# A nanobody against the strands of a bacterial DUF971 protein

An arginine projects from a strand of this bacterial DUF971 domain-containing protein, the target, with a lysine beside it and another arginine a little further along. This basic stretch and a second strand make up most of the site that the nanobody addresses.

Target sequence: MIGCKSLQLKRLQRSSPNQISLQWDDGHLGITSLRTLRDACPCAGCKGETVLFQTYVPPPADTEIPGRYVLKGAETIGNYAMRLIWEDGHQEGIYTWEHLRSLCECEECIGRRRWQK

Starting nanobody sequence: QVQLVESGGGLVQVGGSLRLSCVVSGSISEDDNLGWYRQAPGKRREMVADILGGDLPIYAGSVKGRFTISRDNAKKTSYLQMNNVKPEDTGVYYCRLDSRDEYWGQGTQVTVSS

Backbone model:
């Protein structure tokens, strides 16, 4: 409890039409594409979780759905997460700061993942 | 070189409405983030609403559905329409421009009374 510092998002910017940049309170400056964000949506529908004895199989990532990769807006959830609202109407995903950080596509983070094991 | 001036604060009754304005003097890109933060006494400054890259609105969950942020690029002005205000909305409201550098206004007091 005392001495543990939870990850906090310090700054959020749109760095290009298809990319956001994130400045974290540990000093890391990250980037994530909108495609990666949408494809990593953590909601039950996107993950194919079982609900009331039925299993949802998420549709494949598909460019046929207009607005699937276009952000319409966002809202914060407390001080720990953000809900993303997409132009295709999807808004069920709540992205914790830790989840957003895990999706970082900067050269440092991509390189770190390549060297696992 | 860049200055932000907030206006429109004041006393408002619970359930009422208030509109804040922030005028930017100096150079501004349409893609700069221009938004609103607030600080209640004894609390940290928190984001209320922002528009990223000129076209992506973001709201604190506590104000969603009640507050609306908008931007008039010709007037270099951001607006925060505050509807159905609650006592917890009381605080100093700051305009923020996030470009190459971060710029803040001096703040405008909003007080919500019973």
């Amino acid at each position: 409890m005392i001495g543990c510092k939870s990850l906090q998002l310090k700054r959020l910017q749109r760095s290009s039409p298809n990319q956001i940049s994130l400045q974290w309170d540990d000093g890391h400056l990250g980037i994530t594409s909108l495609r990666t964000l949408r494809d990593a949506c953590p909601c039950a529908g996107c993950k194919g979780e079982t609900v009331l004895f039925q299993t949802y199989v998420p549709p494949p990532a598909d460019t046929e759905i207009p607005g699937r990769y276009v952000l319409k807006g966002a809202e914060t959830i407390g001080n720990y997460a953000m809900r993303l609202i997409w132009e295709d109407g999807h808004q069920e995903g709540i992205y914790t700061w830790e989840h957003l950080r895990s999706l970082c596509e900067c050269e440092e983070c991509i390189g770190r993942r390549r060297w696992q094991k | 070189q860049v200055q932000l001036v907030e206006s429109g604060g004041g006393l408002v009754q619970v359930g009422g409405s208030l509109r804040l304005s922030c005028v930017v003097s100096g150079s501004i890109s349409e893609d700069d983030n221009l938004g609103w933060y607030r600080q209640a006494p004894g609390k940290r400054r928190e984001m209320v609403a922002d528009i990223l890259g000129g076209d992506l609105p973001i709201y604190a969950g506590s104000v969603k559905g009640r507050f609306t942020i908008s931007r008039d690029n010709a007037k270099k002005t951001s607006y925060l329409q505050m509807n159905n205000v609650k006592p917890e909305d009381t605080g100093v409201y700051y305009c923020r421009l996030d470009s190459r550098d971060e710029y803040w206004g001096q703040g405008t007091q909003v007080t919500v009374s019973s």

The structures and all effects on binding are a model's predictions, not measurements. Residues are numbered sequentially along each chain, without an antibody scheme.

That arginine, target R11, forms a salt bridge with D98 in the nanobody's CDR3, while target R14 pairs with D55 in CDR2. Nanobody P57 and Y59 make backbone hydrogen bonds along the second strand, at target A74 and T76. Each variant is built on the best design so far and compared with it, and every substitution is in the nanobody.

## The two target arginines

D98N removes the charge from the aspartate that lies against target R11 and Q13. Predicted affinity stands far below that of the starting design. The model finds no reliable placement for the nanobody, which suggests that the salt bridge to R11 anchors it.

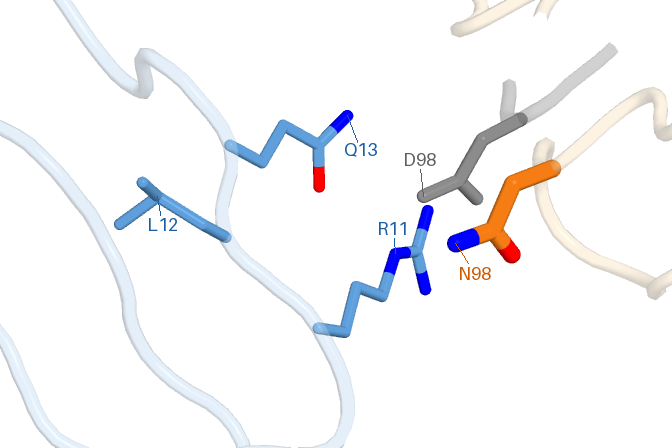
D98N near target R11, L12 and Q13, with the old side chain gray, the new one orange and target residues blue. Throughout, dashed lines are the polar contacts of just the one model drawn; the description keeps to bonds found in a majority of the models.

G53D adds an acid where glycine only grazes target R14. It would seem that this leaves modelled affinity much lower. The aspartate rests against R14 without a salt bridge, and nanobody N33 loses its hydrogen bond to the backbone of target L12. The loop may need glycine's small size or flexibility.

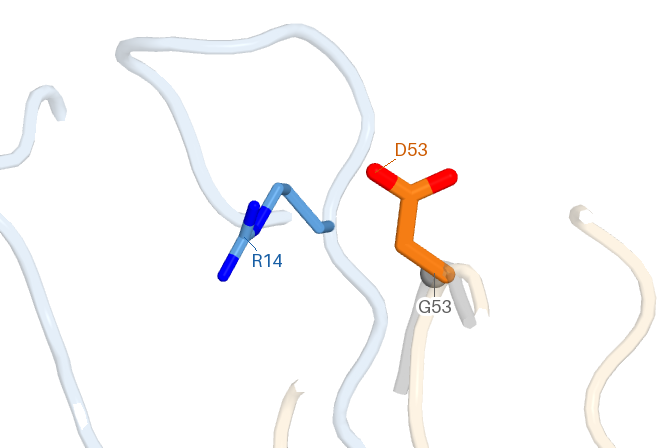
G53D beside target R14.

## The CDR2 strand and CDR3

P57S replaces a proline that rests on target G73 and bonds to the backbone of A74. Predicted engagement is reduced. Serine keeps the backbone bond but loses the G73 contact, and a small polar side chain may suit this surface poorly.

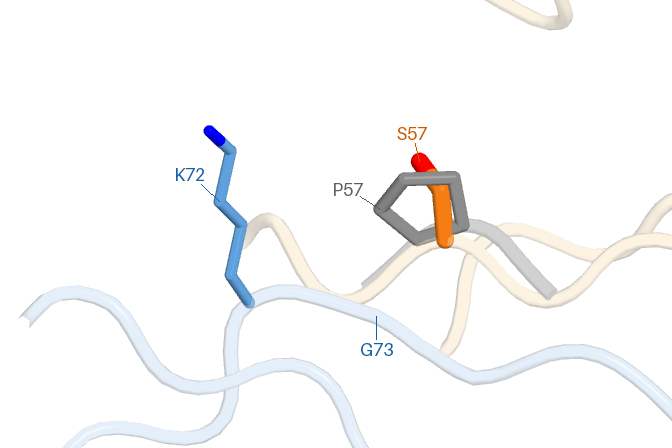
P57S with target K72 and G73.

I58L reshapes a side chain touching target A74, while D98N again neutralizes the partner of target R11. Computed affinity turns out far lower, with no dependable bound arrangement. D98N does this by itself, so little can be learned about leucine.

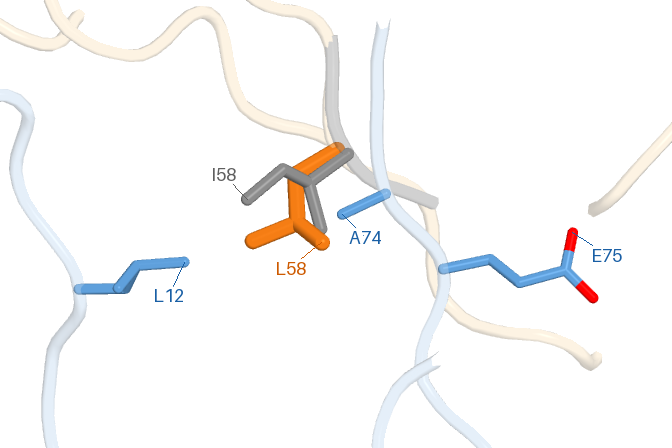
I58L with target L12, A74 and E75.

P57S, at the contact with target G73, is next paired with Y59F, which removes the hydroxyl from a tyrosine whose backbone bonds to target A74 and T76. Expected affinity is diminished. Both positions keep their backbone bonds, and the G73 contact disappears. The result resembles P57S alone, with no sign that phenylalanine compensates.

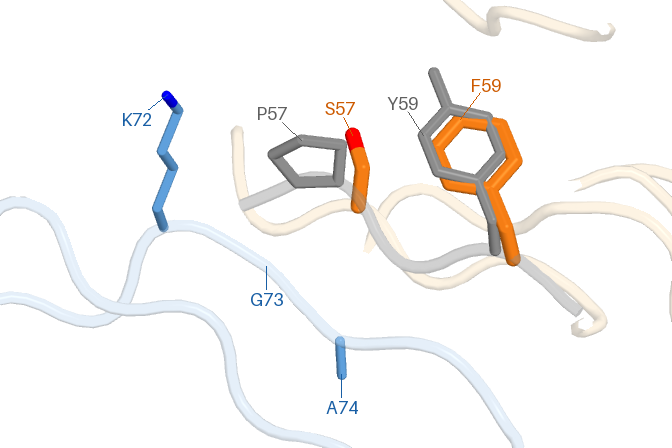
P57S and Y59F with target K72, G73 and A74.

D101R reverses a CDR3 charge that has no lasting contact with the target. Predicted affinity stands about level with that of the starting design, which is kept. Arginine finds no steady partner either, presumably because the position lies outside the interface.

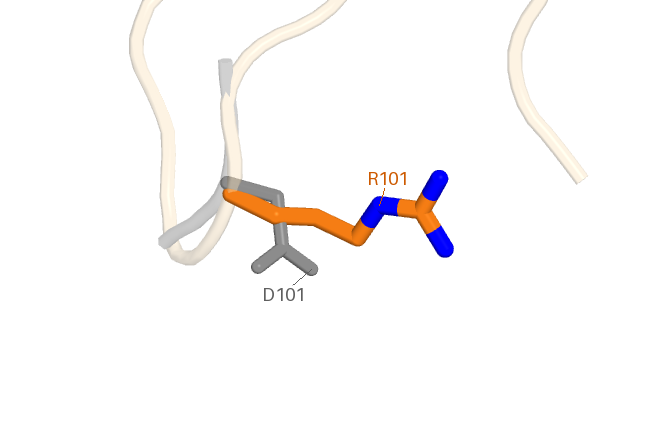
D101R, with no target residue near enough to be drawn.

## Charges around nanobody L56

D55E lengthens the acid paired with target R14, and Y59F accompanies it at the backbone link to target A74 and T76. Together they appear to leave modelled affinity lower. The salt bridge and backbone bonds persist, so the contacts do not explain the loss.

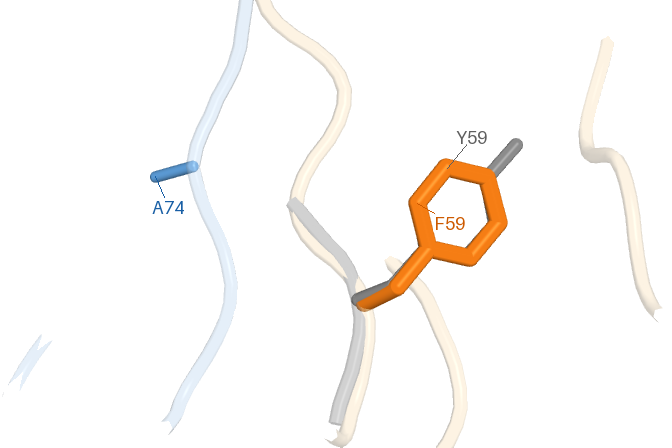
Y59F beside target A74.

D55R and D98E alter the partners of target R14 and R11, respectively. Predicted engagement is sharply reduced, and the nanobody cannot be placed with confidence. Arginine may repel R14, and glutamate may be too long for the R11 pairing, but the effects cannot be separated.

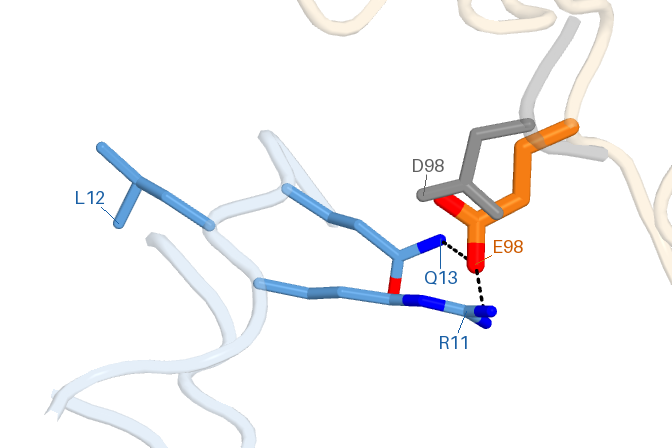
D98E with target R11, L12 and Q13.

L56D puts a charge in place of the leucine lying on target L71, K72 and G73, while R96Y removes a positive charge near target R11. Computed affinity turns out far lower, with no well-defined complex. The cost of burying a carboxylate could outweigh any relief of repulsion, although the bulky tyrosine may also be responsible.

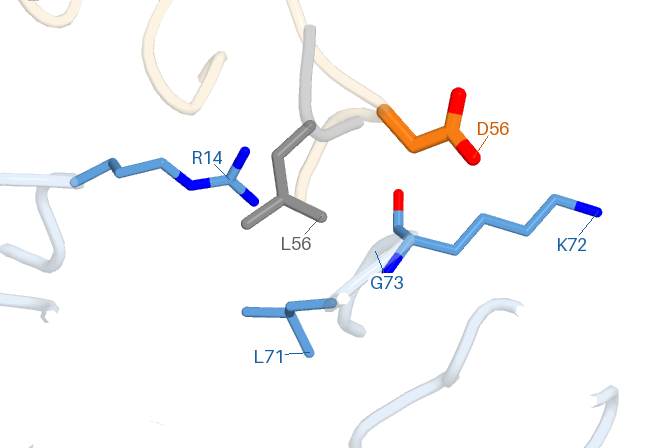
L56D with target R14, L71, K72 and G73.

## The target strand from R11 to R14

L52I moves the branch point of a side chain touching target L12. Predicted affinity improves, and this variant becomes the best design so far. Isoleucine reaches target Q13 as well as L12, while nanobody L56 loses contact with target K72. The new shape probably fits more closely along the strand.

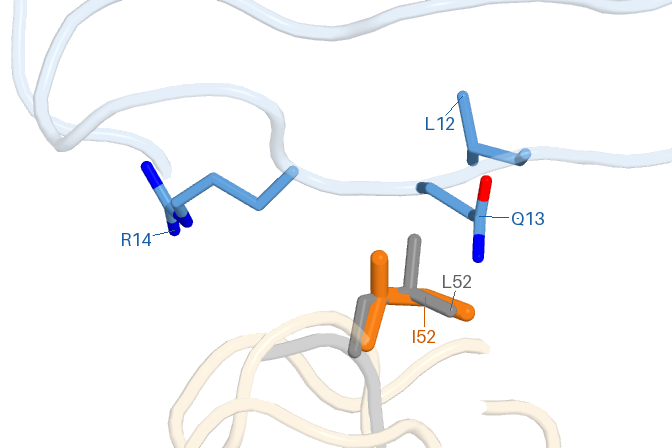
L52I with target L12, Q13 and R14.

I52D makes that contact with target L12 and Q13 acidic, and S99T adds a methyl group to a residue whose backbone bonds to target R11. Modelled affinity stands above that of the best design so far, and both substitutions are carried forward.

D52 stays against target Q13 and forms a hydrogen bond to the backbone of R14, while T99 keeps serine's bond. Nanobody N33 and the backbone of D31 gain hydrogen bonds to target Q13. Nanobody L56 trades target G73 for L12, and D55 loses its salt bridge. The richer polar network plausibly explains the gain, though neither substitution is tested alone.

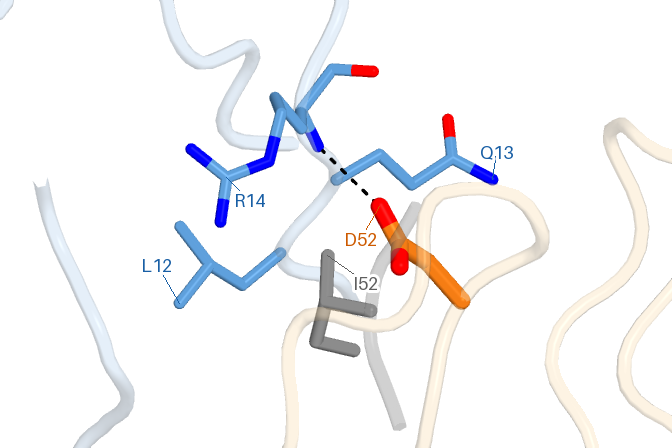
I52D with target L12, Q13 and R14.

N33R enlarges a CDR1 residue that touches target R11 and bonds to Q13 and the L12 backbone. T99Y adds a ring at the backbone link to target R11. The pair would seem to leave predicted affinity much lower. R33 keeps the L12 bond but merely rests against Q13, and Y99 has no steady contact. Contacts gained by nanobody L56 and Y59 do not compensate. Bulk at either position, or extra positive charge near R11, may disturb the network.

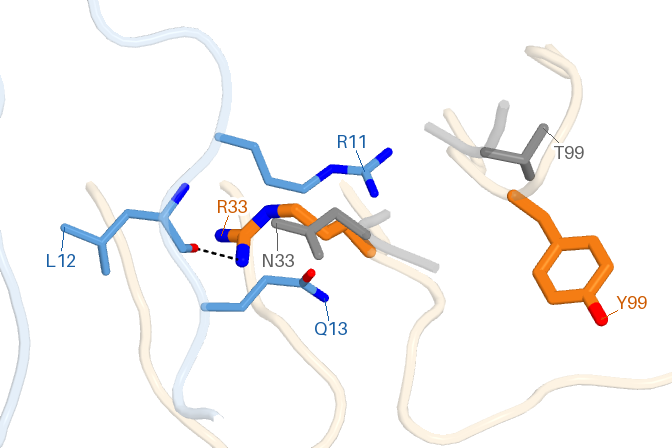
N33R and T99Y with target R11, L12 and Q13.

## Between the two target strands

L56I reshapes the leucine now touching target L12, R14 and L71, together with Y59F at the backbone link to target A74 and T76. Computed engagement is reduced. Both positions keep their partners, nanobody N33 adds packing against target Q13, and D55 regains its salt bridge, so the contacts offer no clear cause.

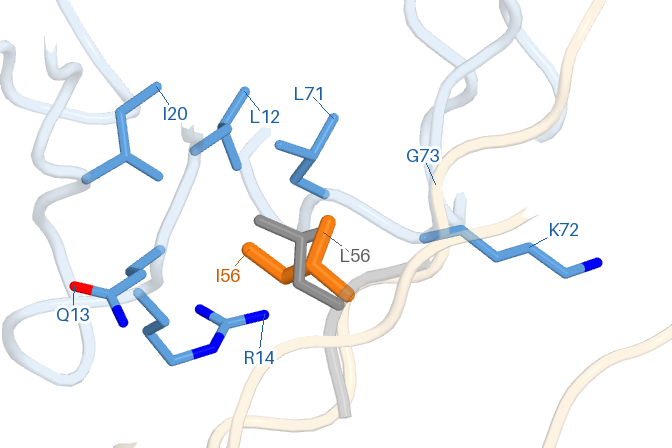
L56I among target L12, R14, I20 and L71.

L56P puts proline at the same contact with target L12, R14 and L71. Predicted affinity turns out far lower, and no trustworthy bound structure emerges. Proline has less reach and restricts the backbone, which probably disrupts both the packing and the adjoining strand pairing.

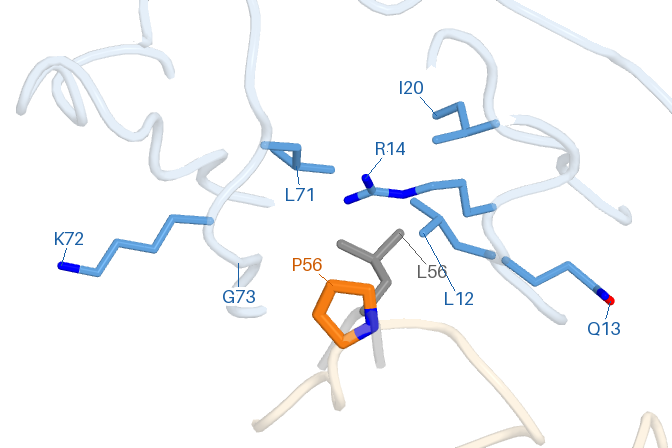
L56P among target L12, R14, I20 and L71.

## The target strand from K72 to T76

P57A trims the proline that rests on target G73 and bonds to the A74 backbone. Expected affinity is roughly retained, and the substitution is not adopted. Alanine keeps the bond and loses G73, while nanobody D55 regains target R14 and L56 reaches target Q13. These gains may offset the loss, or the G73 contact may matter little here.

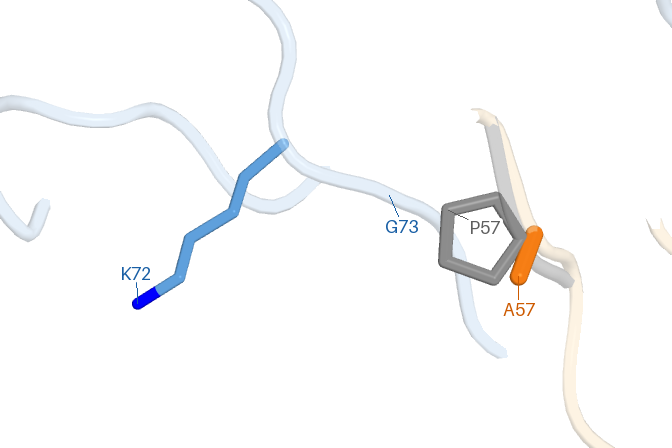
P57A with target K72 and G73.

P57W places a large aromatic group at that G73 contact, and T99S restores serine at the backbone link to target R11. Predicted affinity stands above that of the best design so far, and both substitutions are kept.

Tryptophan spreads over target K72, G73, A74 and I85, retains the A74 backbone bond and adds a hydrogen bond to the K72 backbone. Nanobody N33 and L56 gain packing against target Q13, and the D55 salt bridge returns. Since S99 bonds as threonine did, the broad indole ring is the likelier source of the gain, though it is not tested separately.

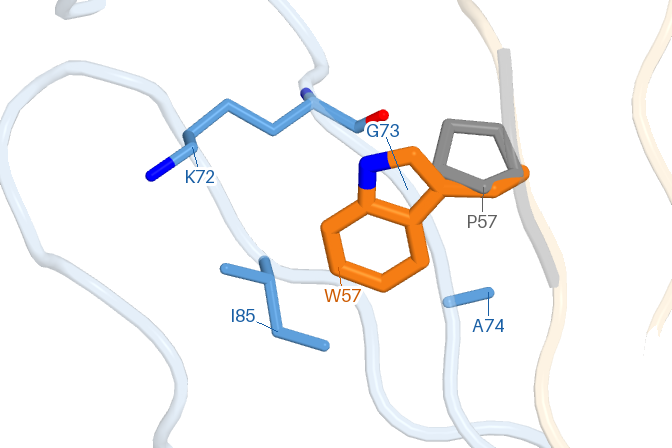
P57W with target K72, G73, A74 and I85.

D52E lengthens the acid that touches target Q13 and bonds to the R14 backbone. Y59G strips the side chain from the residue paired with target A74 and T76. This appears to leave modelled affinity far lower, with the nanobody's position uncertain. Glutamate may overshoot its hydrogen bond, glycine may loosen the strand, or both.

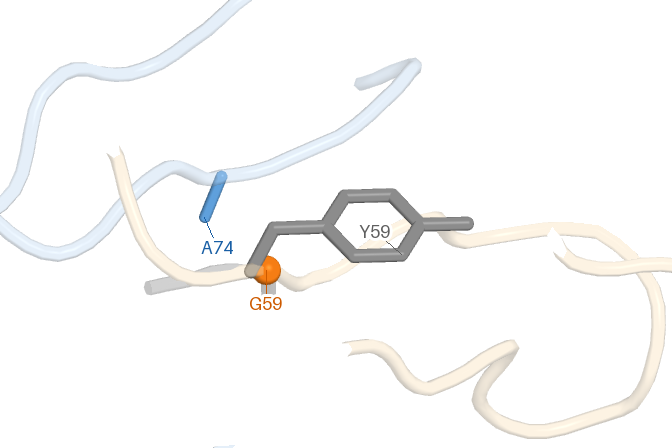
Y59G beside target A74.

I58V shortens a side chain lying against target L12 and A74. Predicted engagement is comparable, and isoleucine stays. Valine touches the same residues, so the extra methyl group seems to contribute little.

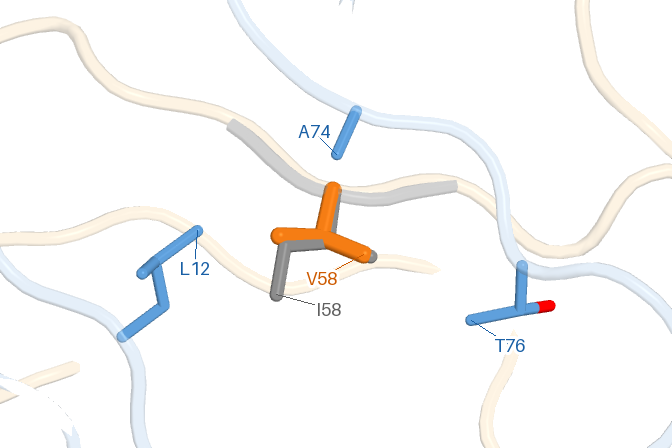
I58V with target L12, A74 and T76.

## The whole interface

The best design overall differs from the start by L52D and P57W. It is predicted to bind far better, and its interface is modelled with confidence.

Final sequence: QVQLVESGGGLVQVGGSLRLSCVVSGSISEDDNLGWYRQAPGKRREMVADIDGGDLWIYAGSVKGRFTISRDNAKKTSYLQMNNVKPEDTGVYYCRLDSRDEYWGQGTQVTVSS

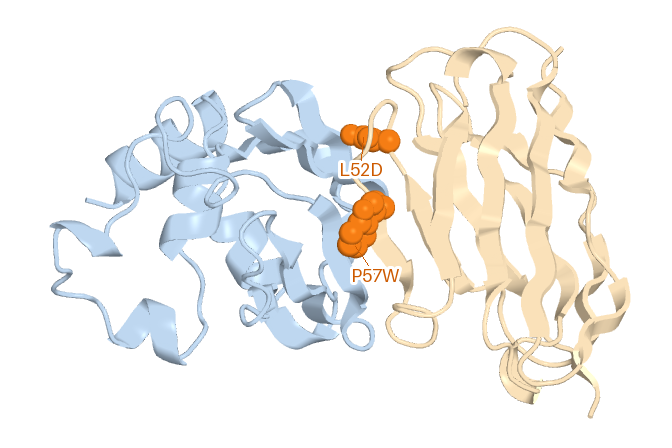
The whole final complex, with the target pale blue, the nanobody pale orange and the side chains that differ from the start as orange spheres.

The predictions favor a binder that engages both target strands. Along target R11 to R14, they favor short acidic and polar side chains on the nanobody: D98 and D55 for the arginines, D52 for the R14 backbone, and N33 for Q13 and the L12 backbone. Glycine suits position 53, and serine or threonine suits position 99.

Toward target L71 to T76, they favor nonpolar packing around paired backbones: leucine at nanobody position 56, tryptophan at 57 reaching target I85, isoleucine or valine at 58, and tyrosine retained at 59.

They disfavor neutralizing D98 and placing aspartate at 53, proline at 56 or serine at 57. On the weaker evidence of paired substitutions, they also disfavor longer acids at 52, 55 and 98, arginine at 55, aspartate or isoleucine at 56, bulky residues at 33 and 99, and glycine at 59.